The target is a DUF2262 domain-containing protein from Ruminococcus.

Target sequence: MFGKKEQPPQPQTPQRVYIDTPFGQFTDYYEQHNNPSCCNVFDWYEDDGEPLEVTVFYDDPVAKTADKGFEALGRFLADKANVDYRVKMAALDALADSEGFIPDENGMLTSKSLFLDGMRIEYIEIDREGNAEFGIYECRAQDVRMVAVTLTDKGTFEVKVSRYGEEEW

Starting nanobody, numbered sequentially along the chain: EVQLVESGGGLVQPGGSLRLSCAASDYNYSFPIMGWYRQAPGKGREFVAAITRRGGKGYADSVKGRFTISRDNSKNTVYLQMNSLRAEDTAVYYCAADRGIFNKLTYWGQGTQVTVSS

The predicted pose of the binder on its target:
């Protein structure tokens, strides 16, 4: 029979735990959330130097496995340009439907292609079933819209749009 | 755990200016979005301004043209320049930092008092 002796708490520097994956070393967030996950950053866009954070939720948090999530990530990384375009098109379609038109930062109407060029995926979160949420912050007329584009494991899109700061708690 | 620490609040006359700062600790990367909320006596917490990692900005209608949000990603620090202050801007100002949209995890500061009074 084994037992654990209690010891007085000691001052500790927080230590990060890493897991090895086919896509490099991910930071383990097992103990920090109700929904255990791991994360890393990727160079999704070459032109702005800001990394894209990807979070993958464990299907087995004890074994720290995420087979469907990493399989989905592999498909995204292999086809970044097409995934980026399709996600942004889904976001644009949802924004246009809700607003009718999209002014630029100066209040002038802009072309669809120029608007797409200004969009950036800010993060990806992949659930244990391999459904991926792509986060986009669309900022026009000094207003931040949060666009969550979900690419399901069946290859379909679901889009939710909300305005930052207007959530009810 | 991530901690947000605000500074820069104080007492100022109407028409004056203040600059708030908020630094975040214990996060590997820049937050996707950081911002400011405020709570006046007897009112709920209301949105003031937000800035995305890539510099996109949003403001409540009541502060557009008077307040400017900015950030320094290398320091995980967000700033709020408040100009042309009015009595109705009197509130406790809270820094917020979000990770994600729908699996959102919001970190809050403890607040800094801004008082606009003659």
């Amino acid at each position: 029979m084994f037992g654990k002796k209690e010891q007085p708490p000691q001052p500790q520097t927080p230590q990060r735990v890493y897991i090895d994956t086919p896509f490099g070393q991910f930071t383990d967030y097992y103990e920090q959330h109700n929904n255990p996950s791991c994360c890393n950053v990727f160079d999704w866009y070459e032109d702005d130097g800001e990394p894209l954070e990807v979070t993958v939720f464990y299907d087995d948090p004890v074994a720290k496995t995420a087979d469907k999530g990493f399989e989905a990530l592999g498909r995204f990384l292999a086809d970044k340009a097409n995934v980026d375009y399709r996600v942004k098109m889904a976001a644009l379609d949802a924004l246009a439907d809700s607003e009718g038109f999209i002014p630029d930062e100066n209040g002038m109407l802009t072309s669809k292609s120029l608007f797409l060029d200004g969009m950036r995926i800010e993060y990806i979160e992949i659930d244990r079933e391999g459904n991926a949420e792509f986060g986009i912050y669309e900022c026009r007329a000094q207003d931040v819209r949060m666009v969550a584009v979900t690419l399901t494991d069946k290859g379909t899109f679901e889009v939710k749009v909300s305005r930052y700061g207007e959530e009810e708690w | 755990e991530v901690q947000l620490v605000e500074s820069g609040g104080g007492l100022v006359q109407p028409g004056g200016s203040l600059r708030l700062s908020c630094a975040a600790s214990d996060y590997n990367y820049s937050f996707p979005i950081m911002g400011w909320y405020r709570q006046a006596p007897g009112k709920g917490r209301e949105f003031v301004a937000a800035i995305t990692r890539r510099g996109g900005k949003g403001y409540a209608d009541s502060v557009k043209g008077r307040f400017t949000i900015s950030r320094d990603n290398s320091k995980n620090t967000v700033y709020l320049q408040m100009n042309s202050l009015r009595a109705e801007d009197t509130a406790v100002y809270y820094c917020a930092a979000d990770r994600g949209i729908f699996n959102k995890l919001t970190y809050w500061g403890q607040g800094t008092q801004v008082t606009v009074s003659s």

All structures and outcomes described here were computed, and none was measured in an experiment.

## Mutant 1: G56I and N103S

With G56I in CDR2 and N103S in CDR3, predicted affinity was much lower than for the starting design, which remained the parent sequence. I56 pressed against target E138 and C139, where glycine had only grazed C139, and S103 hydrogen-bonded to target E125. The nanobody moved, however, and its R54 lost a salt bridge to target D48. The bulk of isoleucine may have displaced the loop, though neither change was isolated here.

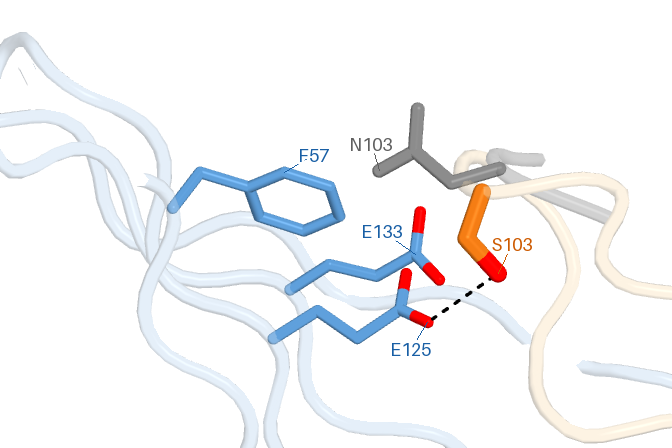
N103S near target F57, E125 and E133, with the old side chain gray, the new one orange and target residues blue. The close-ups each come from a single predicted structure, whose polar contacts are dashed; some don't hold up in repeat predictions, and the text doesn't count them.

## Mutant 2: G100Y

G100Y in CDR3 was predicted to be harmless, but no improvement, and was not kept. The glycine had lightly brushed target Y123, E125 and Y137. Tyrosine lay against target E125 and hydrogen-bonded to target T55, so there was apparently room for a ring, although its contacts brought no net gain.

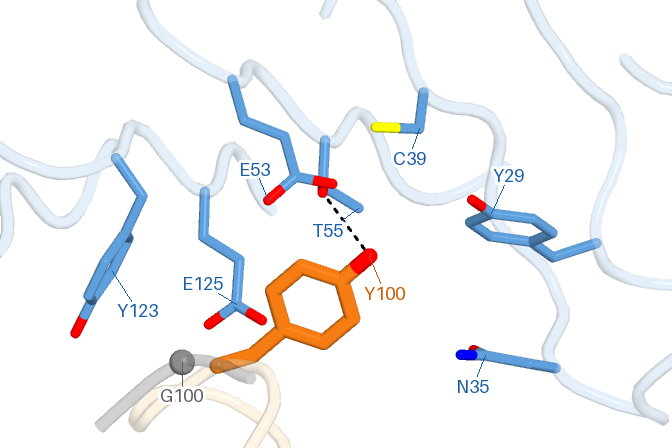
G100Y with target Y29, E53, T55, Y123 and E125.

## Mutant 3: Y59H

The calculation disfavored Y59H in CDR2. Tyrosine had made only marginal contact with target Q142, and histidine made no lasting contact at all. So small a loss does not readily explain the result.

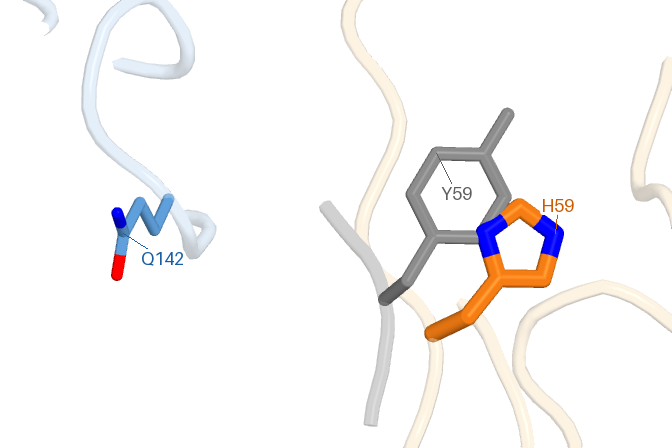
Y59H beside target Q142.

## Mutant 4: Y29H and F102R

Y29H in CDR1 and F102R in CDR3 were together predicted to boost binding, and this mutant became the parent sequence. Binder Y29 had rested against target C39, V41 and E53, whereas histidine kept only V41. F102 had lain against target E133, while arginine formed a salt bridge with target D127 and a backbone hydrogen bond to E125. Binder R53 also gained a salt bridge to target E122. A positive side chain plausibly suited this acidic patch, but the credit belongs to the pair.

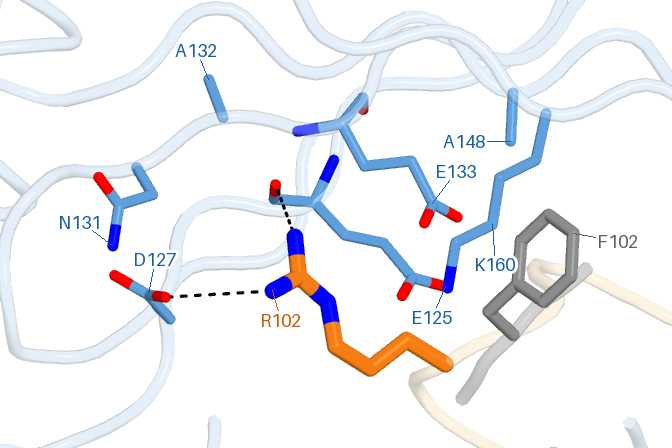
F102R among target E125, D127, E133 and K160.

## Mutant 5: S30H, K104N and L105M

Combining S30H in CDR1 with K104N and L105M in CDR3 gave a mutant that was inferior by the score. S30 had hydrogen-bonded to target E50; histidine instead touched target V41 and bonded to E53 through its backbone. Position 104 had no stable contact either way, and M105 lost the leucine's contact with target Y29. Either lost contact could have contributed.

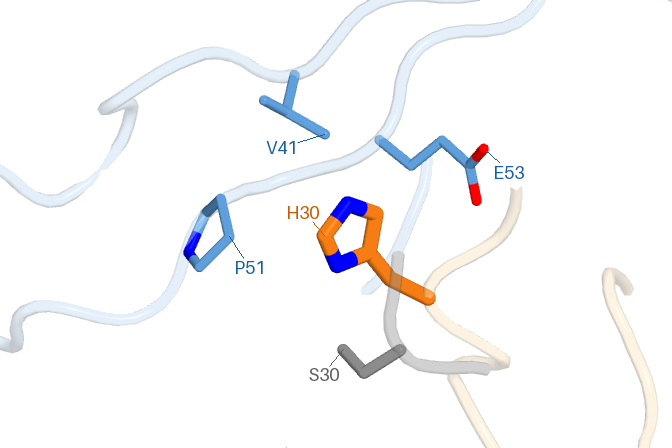
S30H near target V41, P51 and E53, with the old binder laid onto the new pose.

## Mutant 6: D26E, R102H and L105F

Predicted affinity was essentially unchanged by D26E in CDR1 plus R102H and L105F in CDR3, so the parent sequence stayed. Position 26 traded contact with target P14 for a backbone hydrogen bond to R16, and F105 leaned on target T55 where leucine had met Y29. H102 gave up the salt bridge to target D127 and only skimmed E133. That bridge was perhaps dispensable, or the other changes compensated.

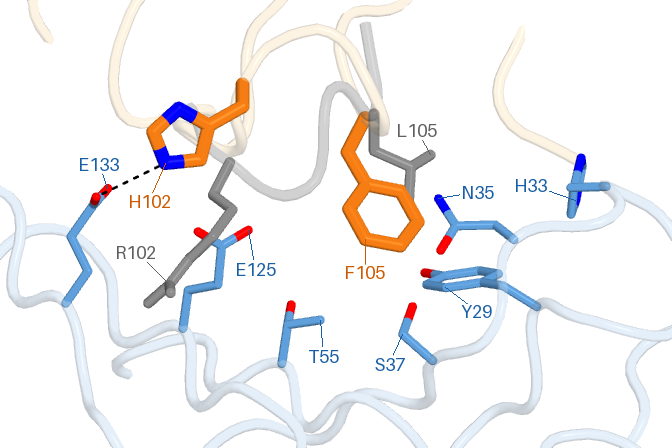
R102H and L105F with target Y29, T55, E125 and E133.

## Mutant 7: T52S

T52S in CDR2 was predicted to diminish binding sharply. Threonine had nestled against target Y137 and V144, whereas serine made only glancing contacts with target E122, Y137 and C139. The nanobody repositioned, losing the hydrogen bonds from its Y27 and S30 to target E53 and E50. Serine lacks only a methyl group, so that methyl probably helped seat the loop on this hydrophobic patch.

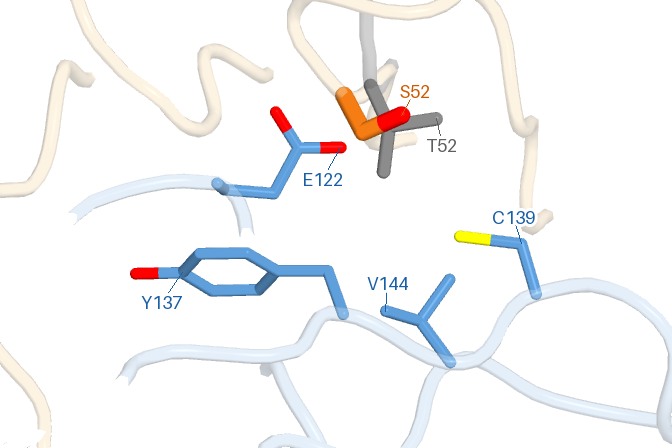
T52S with target E122, Y137, C139 and V144.

## Mutant 8: R102D

The charge reversal R102D in CDR3 came out about level by the score and was not retained. Aspartate lost the arginine's bonds to target D127 and E125 and sat close to the like-charged E133, but found a salt bridge with target K160. With both acidic and basic partners within reach, this position seemed able to accept either charge.

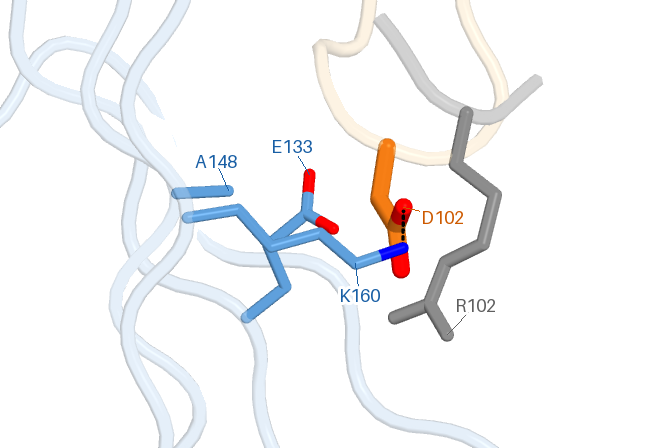
R102D with target E133, A148 and K160, the old binder laid onto the new pose.

## Mutant 9: I33L and R99G

The pairing of I33L in CDR1 with R99G in CDR3 was strongly disfavored by the calculation. Leucine kept the isoleucine's contacts with target Y137 and Y164 and added V144. Glycine lost the arginine's salt bridge to target E53 and its hydrogen bond and packing with target Y29, and the binding orientation changed. The lost contacts, a floppier CDR3 or the different shape of leucine could each have been responsible.

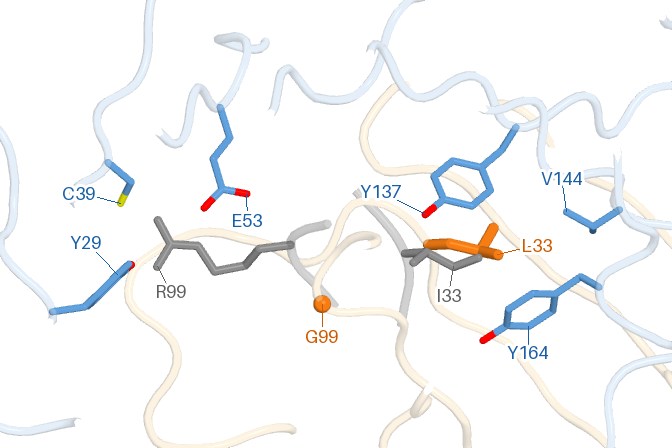
I33L and R99G with target Y29, E53, Y137, V144 and Y164.

## Mutant 10: N103S

On its own, N103S in CDR3 was predicted to be harmless, with no gain to carry forward. Serine preserved the contact with target F57 and the backbone bond to E125, and exchanged hydrogen bonding to target N35 for a side-chain bond to E125. This points toward G56I as the problem in mutant 1, although the parent sequence differed.

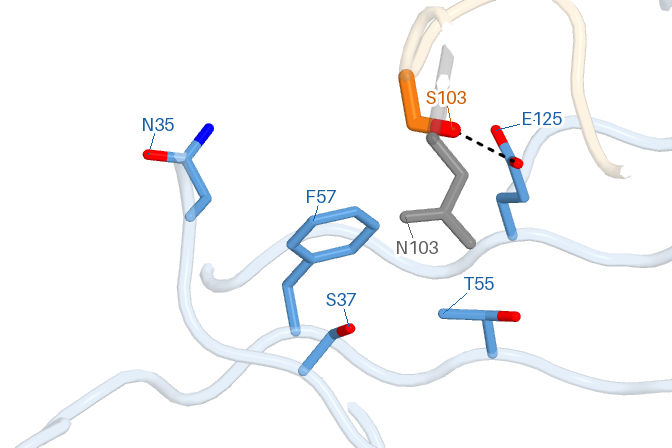
N103S with target N35, F57 and E125.

## Mutant 11: N28I, I33L and R99G

When N28I in CDR1 accompanied I33L and R99G, predicted affinity was far lower than for the parent sequence. Asparagine had scarcely reached target R16, while isoleucine lay against target R16, T27, Y29 and C39. L33 again added target V144, G99 again lost the bonds to target Y29 and E53, and the nanobody moved. The extra packing at position 28 did not rescue the other two changes.

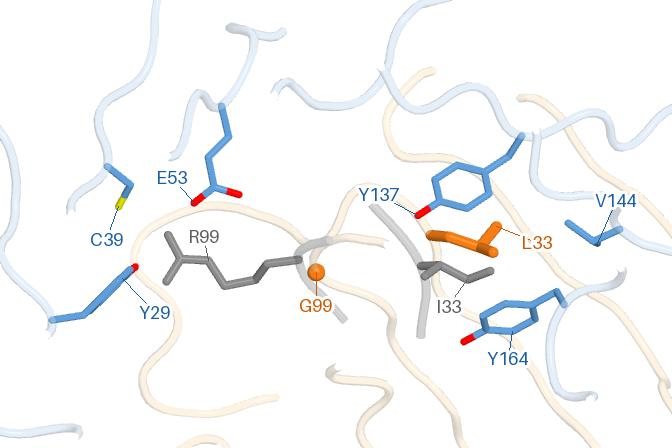
I33L and R99G among target Y29, C39, E53, Y137 and Y164.

## Mutant 12: R53G and R102M

R53G in CDR2 with R102M in CDR3 was predicted to be harmful. Glycine lost the arginine's contact with target E50 and salt bridge to E122, bonding to E122 through its backbone instead. Methionine lay along target E125 and E133 without the bridge to D127, and the nanobody settled differently. Since position 102 had tolerated other residues, stripping the side chain from 53 seems the likelier cause.

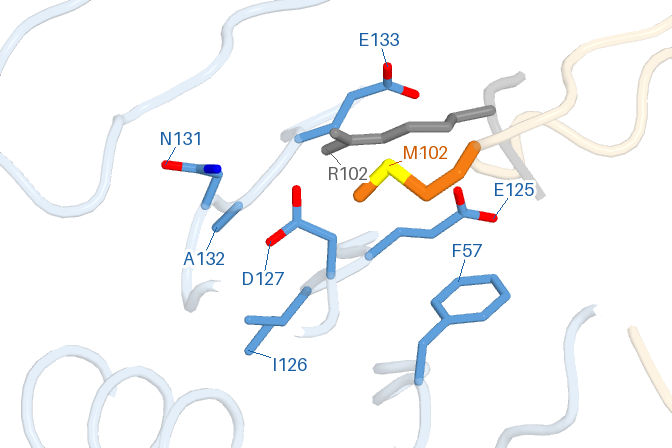
R102M with target E125, D127 and E133.

## Mutant 13: G58A

G58A in CDR2 was inferior by the score. Glycine had skirted target Q142, D143 and V144, and alanine made firmer contact with the last two. Binder Y59, next door, lost both its packing and its backbone-to-backbone hydrogen bond with target Q142. The added methyl may have prised these stretches of backbone apart.

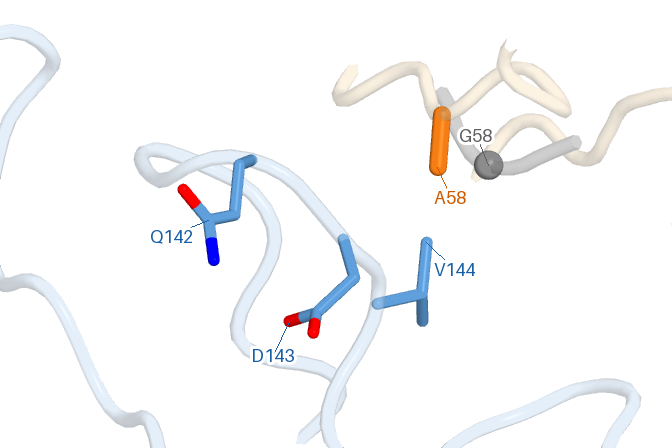
G58A against target Q142, D143 and V144.

## Mutant 14: R99N

R99N in CDR3 left predicted affinity about where it was, and the parent sequence stood. Asparagine abandoned target Y29 and E53 and only brushed H33, but the nanobody shifted and its R53 took up a salt bridge to target E53. The R99 contacts thus looked replaceable, so their loss alone probably did not explain mutants 9 and 11.

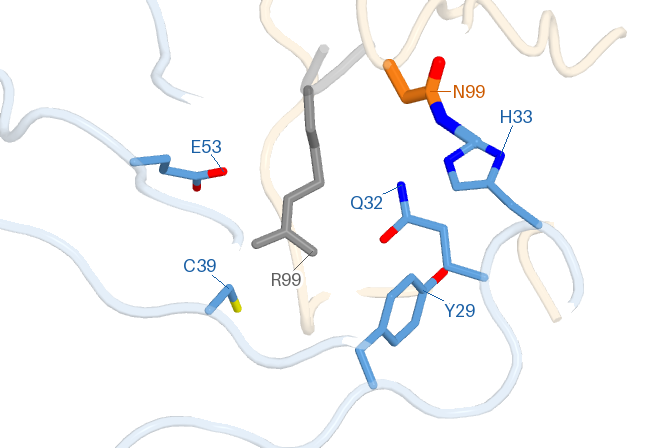
R99N with target Y29, H33 and E53.

## Mutant 15: R53F

The calculation favored R53F in CDR2, and it was carried into the parent sequence. Phenylalanine gave up the salt bridge to target E122 but still lay against E50. The nanobody reseated: its H29 met target Y29, P32 met target Y137, and S30 swapped its hydrogen bond to target E50 for a backbone bond to E53. Taken with the glycine variant, this suggests that bulk against target E50 mattered more here than charge.

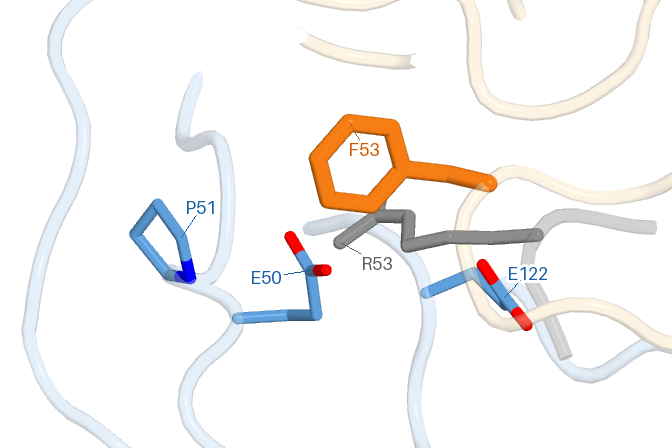
R53F with target E50, P51 and E122.

## Mutant 16: G55R, K57T and L105Y

G55R and K57T in CDR2, with L105Y in CDR3, were predicted to be helpful, and all three entered the parent sequence. G55 had made no lasting contact, whereas arginine formed a salt bridge with target E50. Position 57 remained only loosely in touch with target C139 and V144, and Y105 made less contact with target H33 than leucine had. Binder N73 gained a hydrogen bond to target E50, and I101 reached target G135. The new charge pair is the most obvious explanation, though it was never tested alone.

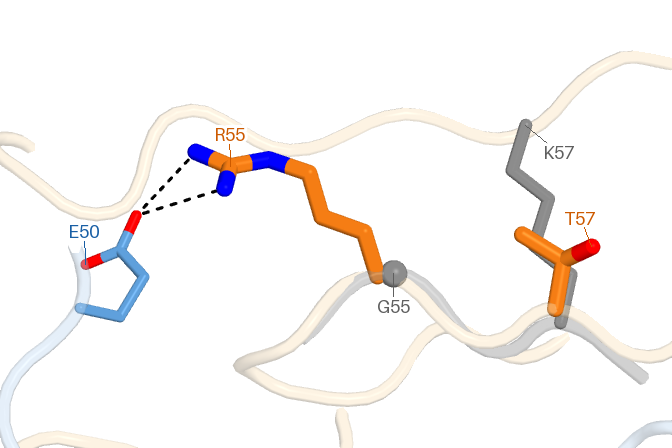
K57T and G55R with target E50.

## Mutant 17: P32N, T57V and R102I

P32N in CDR1, T57V in CDR2 and R102I in CDR3 were together predicted to diminish binding greatly. Asparagine still touched target Y123 and Y137, as proline had, and V57 remained peripheral. Isoleucine kept target E133 and A148 but lost the arginine's contact with K160 and its hydrogen bonds to T150 and the E158 backbone. Those losses may have counted, as may replacing a rigid, nonpolar proline beside two tyrosines.

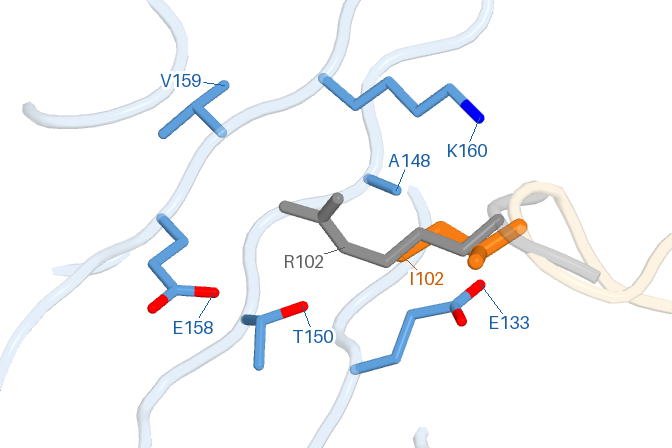
R102I with target E133, A148, T150, E158 and K160.

## What the predictions favor

The best design was mutant 16, which carried Y29H, R53F, G55R, K57T, F102R and L105Y and was far superior to the start by the score.

Final nanobody: EVQLVESGGGLVQPGGSLRLSCAASDYNHSFPIMGWYRQAPGKGREFVAAITFRRGTGYADSVKGRFTISRDNSKNTVYLQMNSLRAEDTAVYYCAADRGIRNKYTYWGQGTQVTVSS

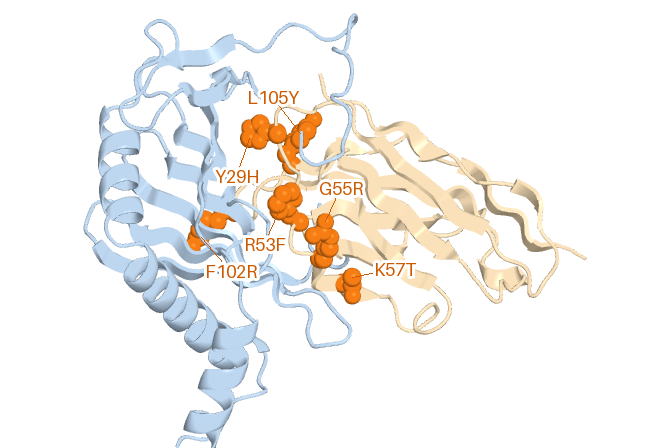
The final complex, with the target pale blue, the binder pale orange and side chains that differ from the start as orange spheres.

The predictions favor a binder that covers the target's exposed aromatic residues. Binder P32, I33 and T52 met target Y137; I33, Y37, F47, A50 and D98 surrounded target Y164; and Y37 and W108 touched target W169. Binder I101 fitted among target Y123, Y137 and M146 to A148. Many of these positions were never varied, but 52 clearly preferred threonine to serine.

At the acidic patch of target D48, E50 and E122, the favored arrangement was arginine at binder 54 and 55 beside an aromatic ring at 53. Binder H29 and S30 supplied hydrogen bonds to target E53. CDR3 was more forgiving, accepting asparagine at 99, tyrosine at 100, either charge at 102 and serine at 103 in earlier parent sequences.

The changes to avoid, according to the calculation, are T52S, G58A and Y59H. Bulk at 56, glycine at 53, I33L with R99G, and P32N with T57V and R102I are also suspect, though seen only in combinations. Extra contacts alone did not guarantee higher predicted affinity, and giving up a salt bridge did not always lower it.